Designing a small binder for a Nocardia DUF779 protein

Our target is a DUF779 domain-containing protein from Nocardia, possibly a single domain of it.

Target sequence: MGTHRTHRVDITDRARAVLRSVIDQHGAVLLHQSAGHRDSDSPRCLPIRESSIDRADVLLGNLPWHTEVWISGEQYEHWKHTHLTVDVAEAPGGRASDALEDTRFVIRSRLLTDEEAAALAAGGPPRTGADRLA

We begin with a helical minibinder of 82 residues: GREEAEREVRELERLAEEMVREELAGFSEGEREEVRRKLRPSVEFNAGLIRRGRTSLEEAVHHVRLPVLYLKRQVKAERAAQ

This is the structural model for those sequences.
């Protein structure tokens, strides 16, 4: 029996397929959730080369293909008790002119279980943008 | 516009109070008041998002409900430890 690892970020099968396609077309990306740019549950999908991680940004976890999921520090303070599942929403009608902007990842959230919260706490504080820059 | 955002903020505040009353109905008034106090930053954060047009009332309500459930769990744990 393998070791169970607590993940605060998961991804649905359909979102995983879309992510694979995005990476095939655009190279490595990350997901960044910030209330300042879009609906609060719709992270941006950004090429790694074009992404800017602030010092207060928090790394929530990794999806397949080393795809990092980041959240702004302000939003993390209000979501740190949650488990997040990355899914996809149907894009609004019309044709895509930029595949990254037309891909609408969404976050579905639930409360962490007591076991999940304890396991995350035992792993220490999450990594932040400050750790990346240091 | 701004007036619609303020109507939604008032509705969020009303629904937050309703959540506390409903979820903690079997608790003491002191316990409910403690939850209200700890919940206030989440309500204010989501109200700010509504004012900036960054969330819907439905999404804001969801993101207030999660901390209510979290705080309820904490209060239950404290009762069990007494």

The site on the target includes a loop from Ala35 to Asp41, a stretch from Glu74 to Thr82, and a strand running from Ser109 toward Asp114. The binder faces it with its second and third helices and the loop between them. Nothing here is measured in a lab: every structure and every outcome is computed. Each round makes changes to the binder and compares the result with the baseline, our best design so far.

1. We start with T55Q/H62Q. The binder's Thr55 hydrogen-bonds to the target's Ser40, and His62 to both the side chain and backbone of Ser109. When these changes enter the baseline, predicted binding is greatly weakened. Gln55 still reaches Ser40, but Gln62 finds no steady partner, and the binder's His63 loses its hydrogen bond to Trp79. Letting go of the Ser109 strand is the likelier cause.

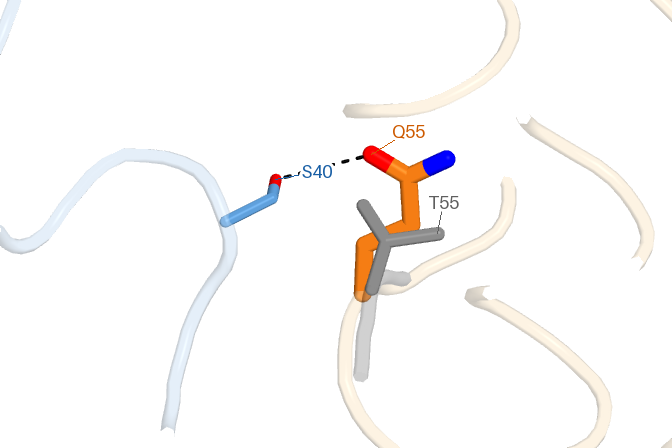
T55Q beside the target's Ser40, with the old side chain in gray, the new in orange and target residues in blue. The close-ups each come from a single predicted structure, whose polar contacts are dashed; the description keeps to bonds found in a majority of the models.

2. Next is S42P/R54L/Y70W. Ser42 grazes the target's His78, and Tyr70 rests on His81 and Leu111. Arg54 lies against Gly36, hydrogen-bonds to its backbone, and pairs backbone to backbone with Ser40. The combination is expected to leave affinity about the same, so the baseline stays. Pro42 and Trp70 inherit the old contacts, though the binder's Phe45 slips off Gln75. Leu54 keeps only the Ser40 bond, suggesting that the arginine side chain is dispensable.

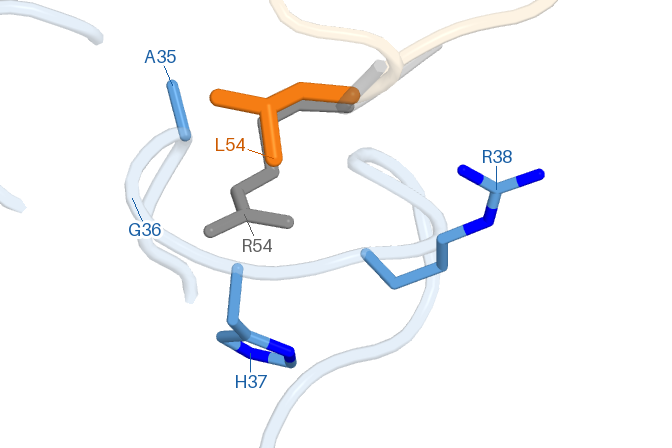
R54L near target residues Ala35 to Arg38.

3. F45V/R54H replaces that arginine along with Phe45, which lies across the target's Glu74, Gln75 and His78. This variant's modelled binding is far weaker than the baseline's. No reliable complex emerges, so we cannot read its contacts. Since leucine was tolerated at 54, suspicion falls on valine, which may be too short to cover the patch beneath the ring.

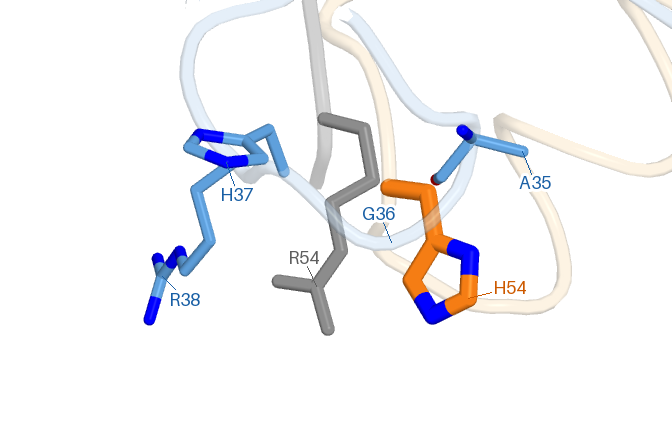
R54H alongside the target's Ala35, Gly36, His37 and Arg38.

4. Now take H63F/Y70H. His63 nestles against the target's Asp41 and Trp79 and hydrogen-bonds to both, while Tyr70 covers His81 and Leu111. In this variant, the predicted association is much weaker. His70 keeps the same neighbors, but Phe63 sits on His37 and Trp79 with no polar atoms to offer. The binder's loop also shifts: Arg54 trades Gly36 for Ala35 and His37, Leu49 meets His37, and Thr55 releases Ser40. Losing the histidine's hydrogen bonds plausibly drives this, although the smaller ring at 70 may contribute.

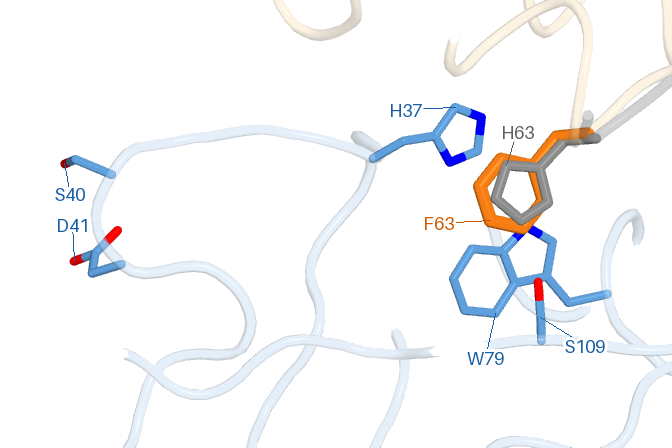
H63F among the target's His37, Ser40, Asp41, Trp79 and Ser109.

5. F45M/L49V/R73E alters the ring at 45, the leucine touching the target's Ala35, and Arg73. That arginine lies along Leu111, hydrogen-bonds to the Leu112 backbone and forms a salt bridge with Asp114. Toward the target, this variant is predicted to be by far the weaker binder. The model cannot place it with confidence. Glutamate would probably repel Asp114, but the other changes could also cost packing.

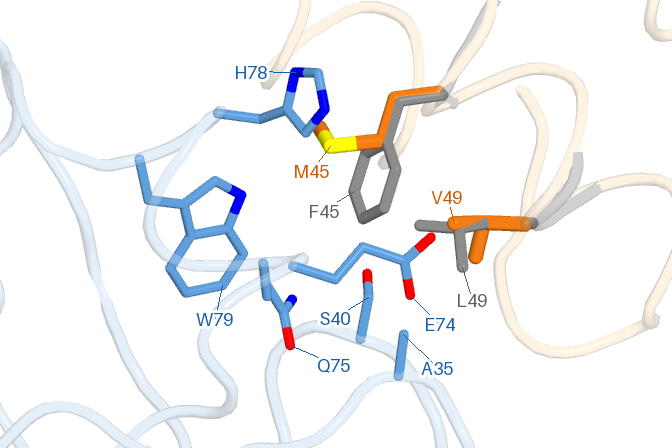
F45M/L49V laid onto the earlier design's pose, near the target's Ala35, Ser40, Glu74, Gln75, His78 and Trp79.

6. H62L/R73H revisits the binder's links to the target's Ser109 and Asp114. With these changes in the baseline, computed binding drops sharply. Leu62 merely brushes Ser109. His73 touches and hydrogen-bonds to Asp114, but the salt bridge and the contacts with Leu111 and Leu112 disappear. Elsewhere, the binder's Arg54 leaves Gly36 and His63 loses its hydrogen bond to Asp41. A shorter, largely neutral histidine seems a poor substitute for arginine, though either change could be responsible.

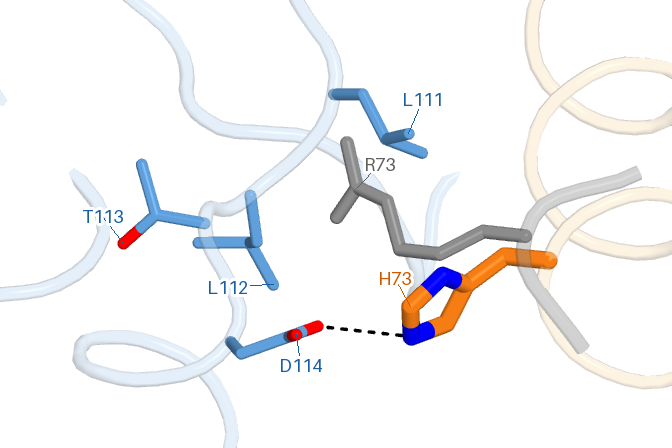
R73H facing target residues Leu111 to Asp114.

7. L49V/L66H replaces the leucines resting on the target's Ala35 and on Ser109 and Arg110, respectively. The pair is expected to lower affinity severely. There is no trustworthy docked structure to inspect. Valine may fall short of Ala35, and a polar ring may fit badly where leucine lay against the strand.

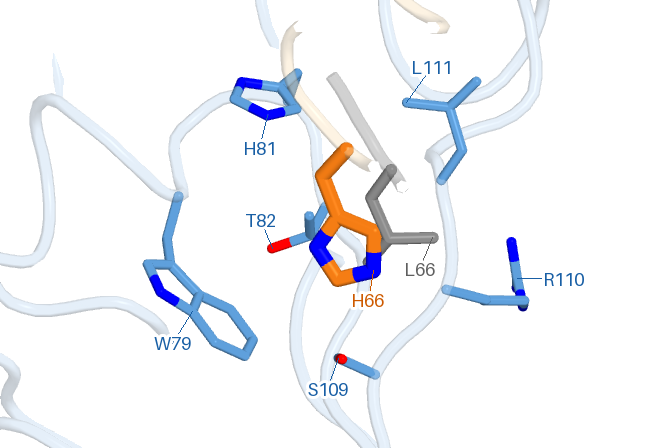
L66H surrounded by the target's Trp79, His81, Thr82 and Ser109 to Leu111.

8. F45H/R54K changes the ring over the target's Glu74, Gln75 and His78, and the arginine at Gly36. Here predicted binding is on par with the baseline, which we keep. His45 lies on Glu74 and His78 and hydrogen-bonds to Gln75 and His78, while Lys54 retains only the backbone bond to Ser40. This partly polar patch apparently accepts a polar ring too.

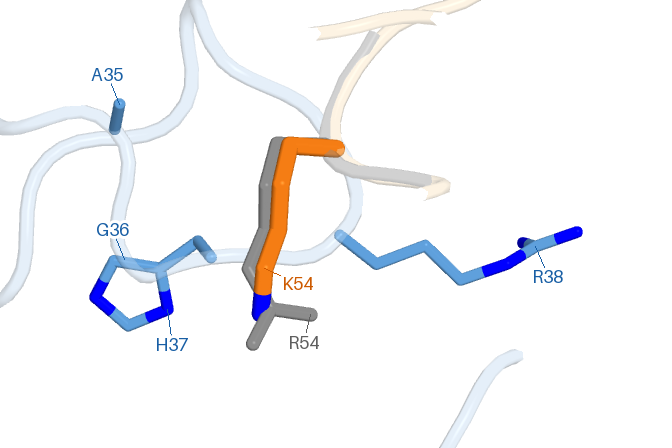
R54K next to the target's loop from Ala35 to Arg38.

9. F45H/R54T replaces the same Phe45 and Arg54, facing the target's His78 patch and Gly36. The modelled association is about as strong as before, and the baseline stands. His45 now engages only His78, by packing and hydrogen bonding. Thr54 touches His37 and preserves the Ser40 bond, which needs no particular side chain and probably explains the tolerance here.

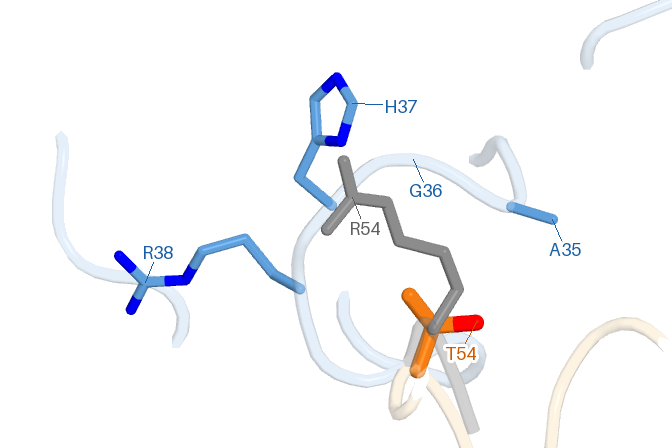
R54T with the target's Ala35, Gly36, His37 and Arg38.

10. L66F/P67V changes the leucine on the target's Ser109 and Arg110 and the proline against His81. This variant is predicted to be a much weaker binder. Its placement is too uncertain to give contacts. Phenylalanine may crowd the strand, or replacing proline may reshape the helix; we cannot separate these possibilities.

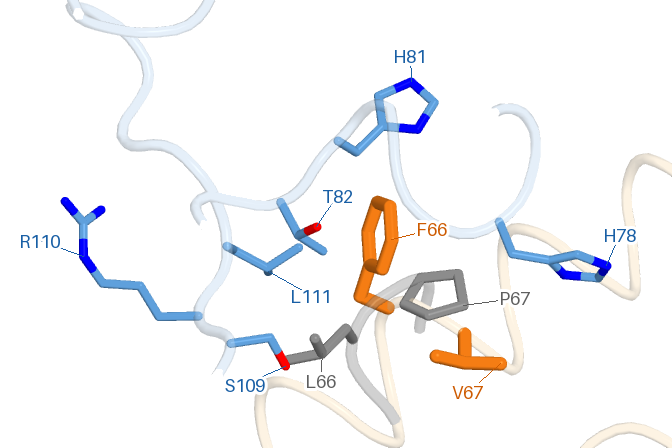
L66F/P67V opposite the target's His78, His81, Thr82 and Ser109 to Leu111.

11. S42A/F45W alters the serine skimming the target's His78 and the ring spanning Glu74, Gln75 and His78. When we introduce them, predicted binding improves, and this becomes the baseline. Both new residues keep the old neighbors, while the binder's Arg54 loses its hydrogen bond to Gly36. Tryptophan's broader face may cover the patch better, and alanine may steady the helix, but neither is tested alone.

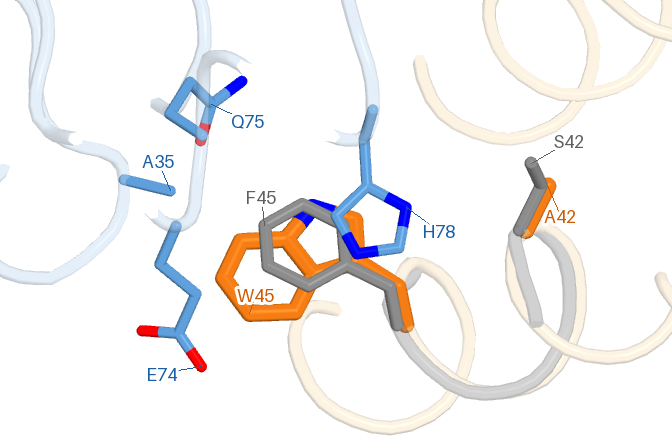
S42A/F45W near the target's Ala35, Glu74, Gln75 and His78.

12. We come to R54Y/E59K. Arg54 now hydrogen-bonds to the backbones of the target's His37 and Ser40, and Glu59 sits near the likewise negative Asp41. These changes are expected to raise affinity, and we carry both forward. Tyr54 lies on Ala35 and Gly36 and keeps the Ser40 bond. Lys59 forms a salt bridge with Asp39 and leans on Asp41, although it approaches the target's positive Arg104. Turning repulsion into attraction is a likely reason, perhaps helped by the tyrosine.

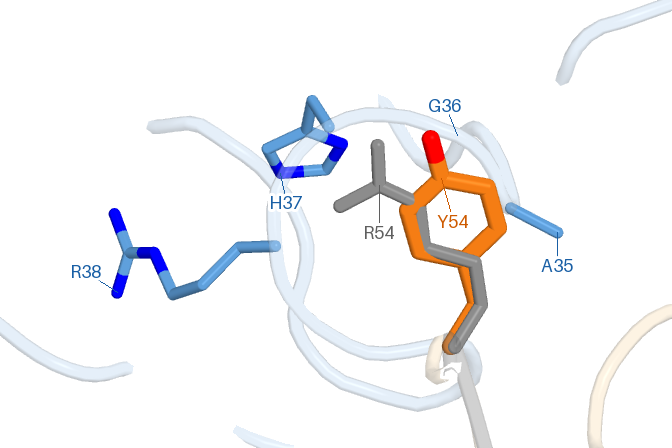
R54Y beside target residues Ala35 to Arg38.

13. G1S/Y54V/P67K replaces that tyrosine on the target's Ala35 and Gly36, plus Gly1 and Pro67, neither of which has a steady contact in this baseline. The variant's computed binding is stronger, making it our new baseline. Ser1 has no steady partner, Val54 keeps just the Ser40 backbone bond, and Lys67 grazes His81. The binder's Lys59 is no longer close to Arg104. The contacts do not clearly explain the gain, though removing a proline may regularize the third helix.

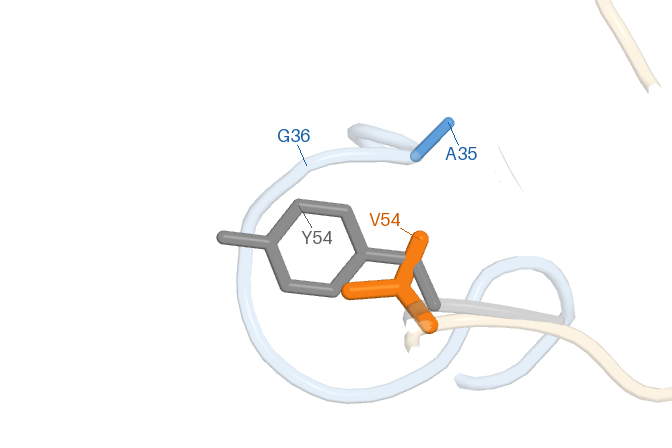
Y54V by the target's Ala35 and Gly36.

14. L49T/L66A/R73M changes the leucines on the target's Ala35 and Ser109 strand, and the arginine paired with Asp114. The predicted association is far weaker than the baseline's. Thr49 has no steady contact, Ala66 only skims His81, Thr82 and Leu111, and Met73 keeps Leu111 alone. The binder's Lys59 switches its salt bridge from Asp39 to Asp41 and nears Arg104, while His63 loses its Asp41 hydrogen bond. Lost packing and lost charge pairing probably add up.

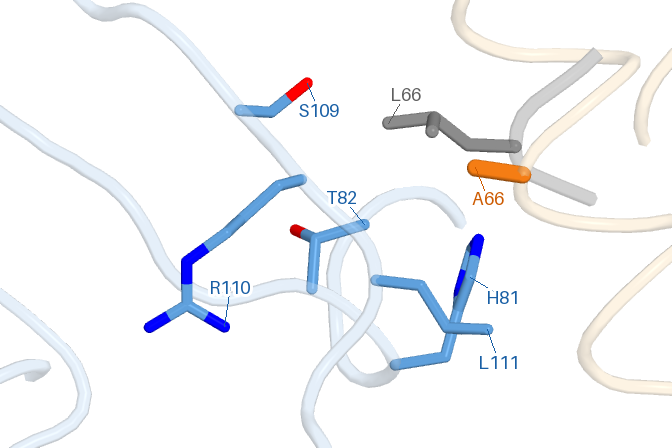
L66A amid the target's His81, Thr82 and Ser109 to Leu111.

15. L49M/H63N/L66F replaces those same leucines and the histidine bridging the target's Asp41 and Trp79. This variant is modelled as much the weaker binder. Met49 reaches Ala35 and Ser40, and Phe66 shifts onto Arg110 and Leu111, but Asn63 hardly meets Trp79, and the binder's His62 releases the Ser109 backbone. A new hydrogen bond from Trp45 to Glu74 and a salt bridge from Lys59 to Asp41 do not compensate. The central histidine contacts seem hard to replace.

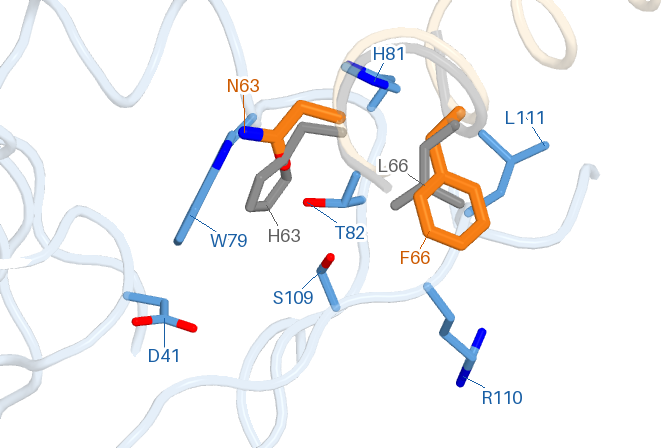
L66F/H63N with the target's Asp41, Trp79, His81, Thr82 and Ser109 to Leu111.

16. E8Q/V54N changes Glu8, a first-helix residue with no steady target contact, and Val54, whose backbone pairs with the target's Ser40. With both introduced, predicted binding is essentially unchanged, and the baseline stays. Gln8 finds no partner, and Asn54 keeps the backbone bond, again suggesting that this side chain matters little.

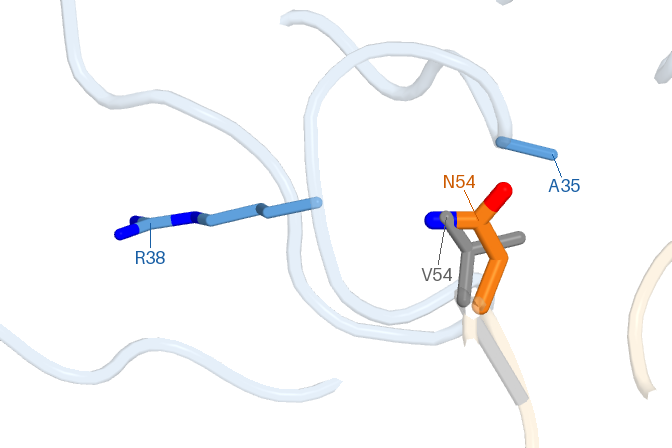
V54N near the target's Ala35 and Arg38.

Our best design comes from round 13 and carries G1S/S42A/F45W/R54V/E59K/P67K. Its interface is confidently modelled, and it is predicted to bind far better than the start.

Final sequence: SREEAEREVRELERLAEEMVREELAGFSEGEREEVRRKLRPAVEWNAGLIRRGVTSLEKAVHHVRLKVLYLKRQVKAERAAQ

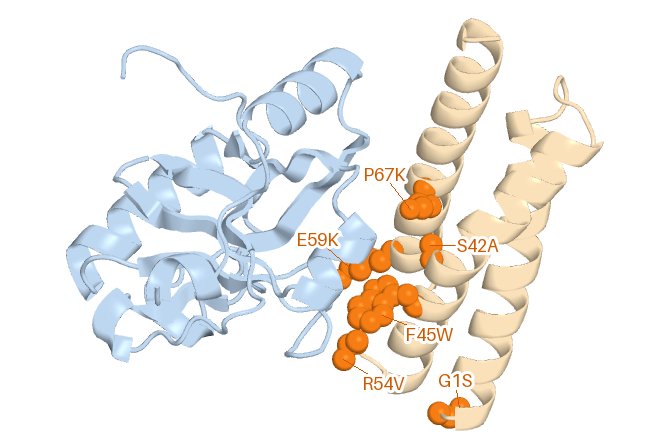
The whole final complex, with the target pale blue, the binder pale orange and side chains that differ from the start as orange spheres.

So what does this target want? The predictions favor an aromatic ring at binder position 45, tryptophan in the best design, over the target's Glu74, Gln75 and His78. They favor lysine at 59 beside Asp39 and Asp41, and arginine at 73 for Asp114. In between, they favor hydrogen-bonding histidines at 62, for Ser109, and 63, for Asp41 and Trp79. Leucines at 49 and 66 and a large ring at 70 supply packing, while Thr55 and the backbone of 54 hold Ser40. The side chain at 54 can vary widely.

The predictions argue against acidic residues facing the target's aspartates, giving up the ring at 45, and replacing those histidines or leucines. Because changes always come in groups, each preference for a single position remains an inference.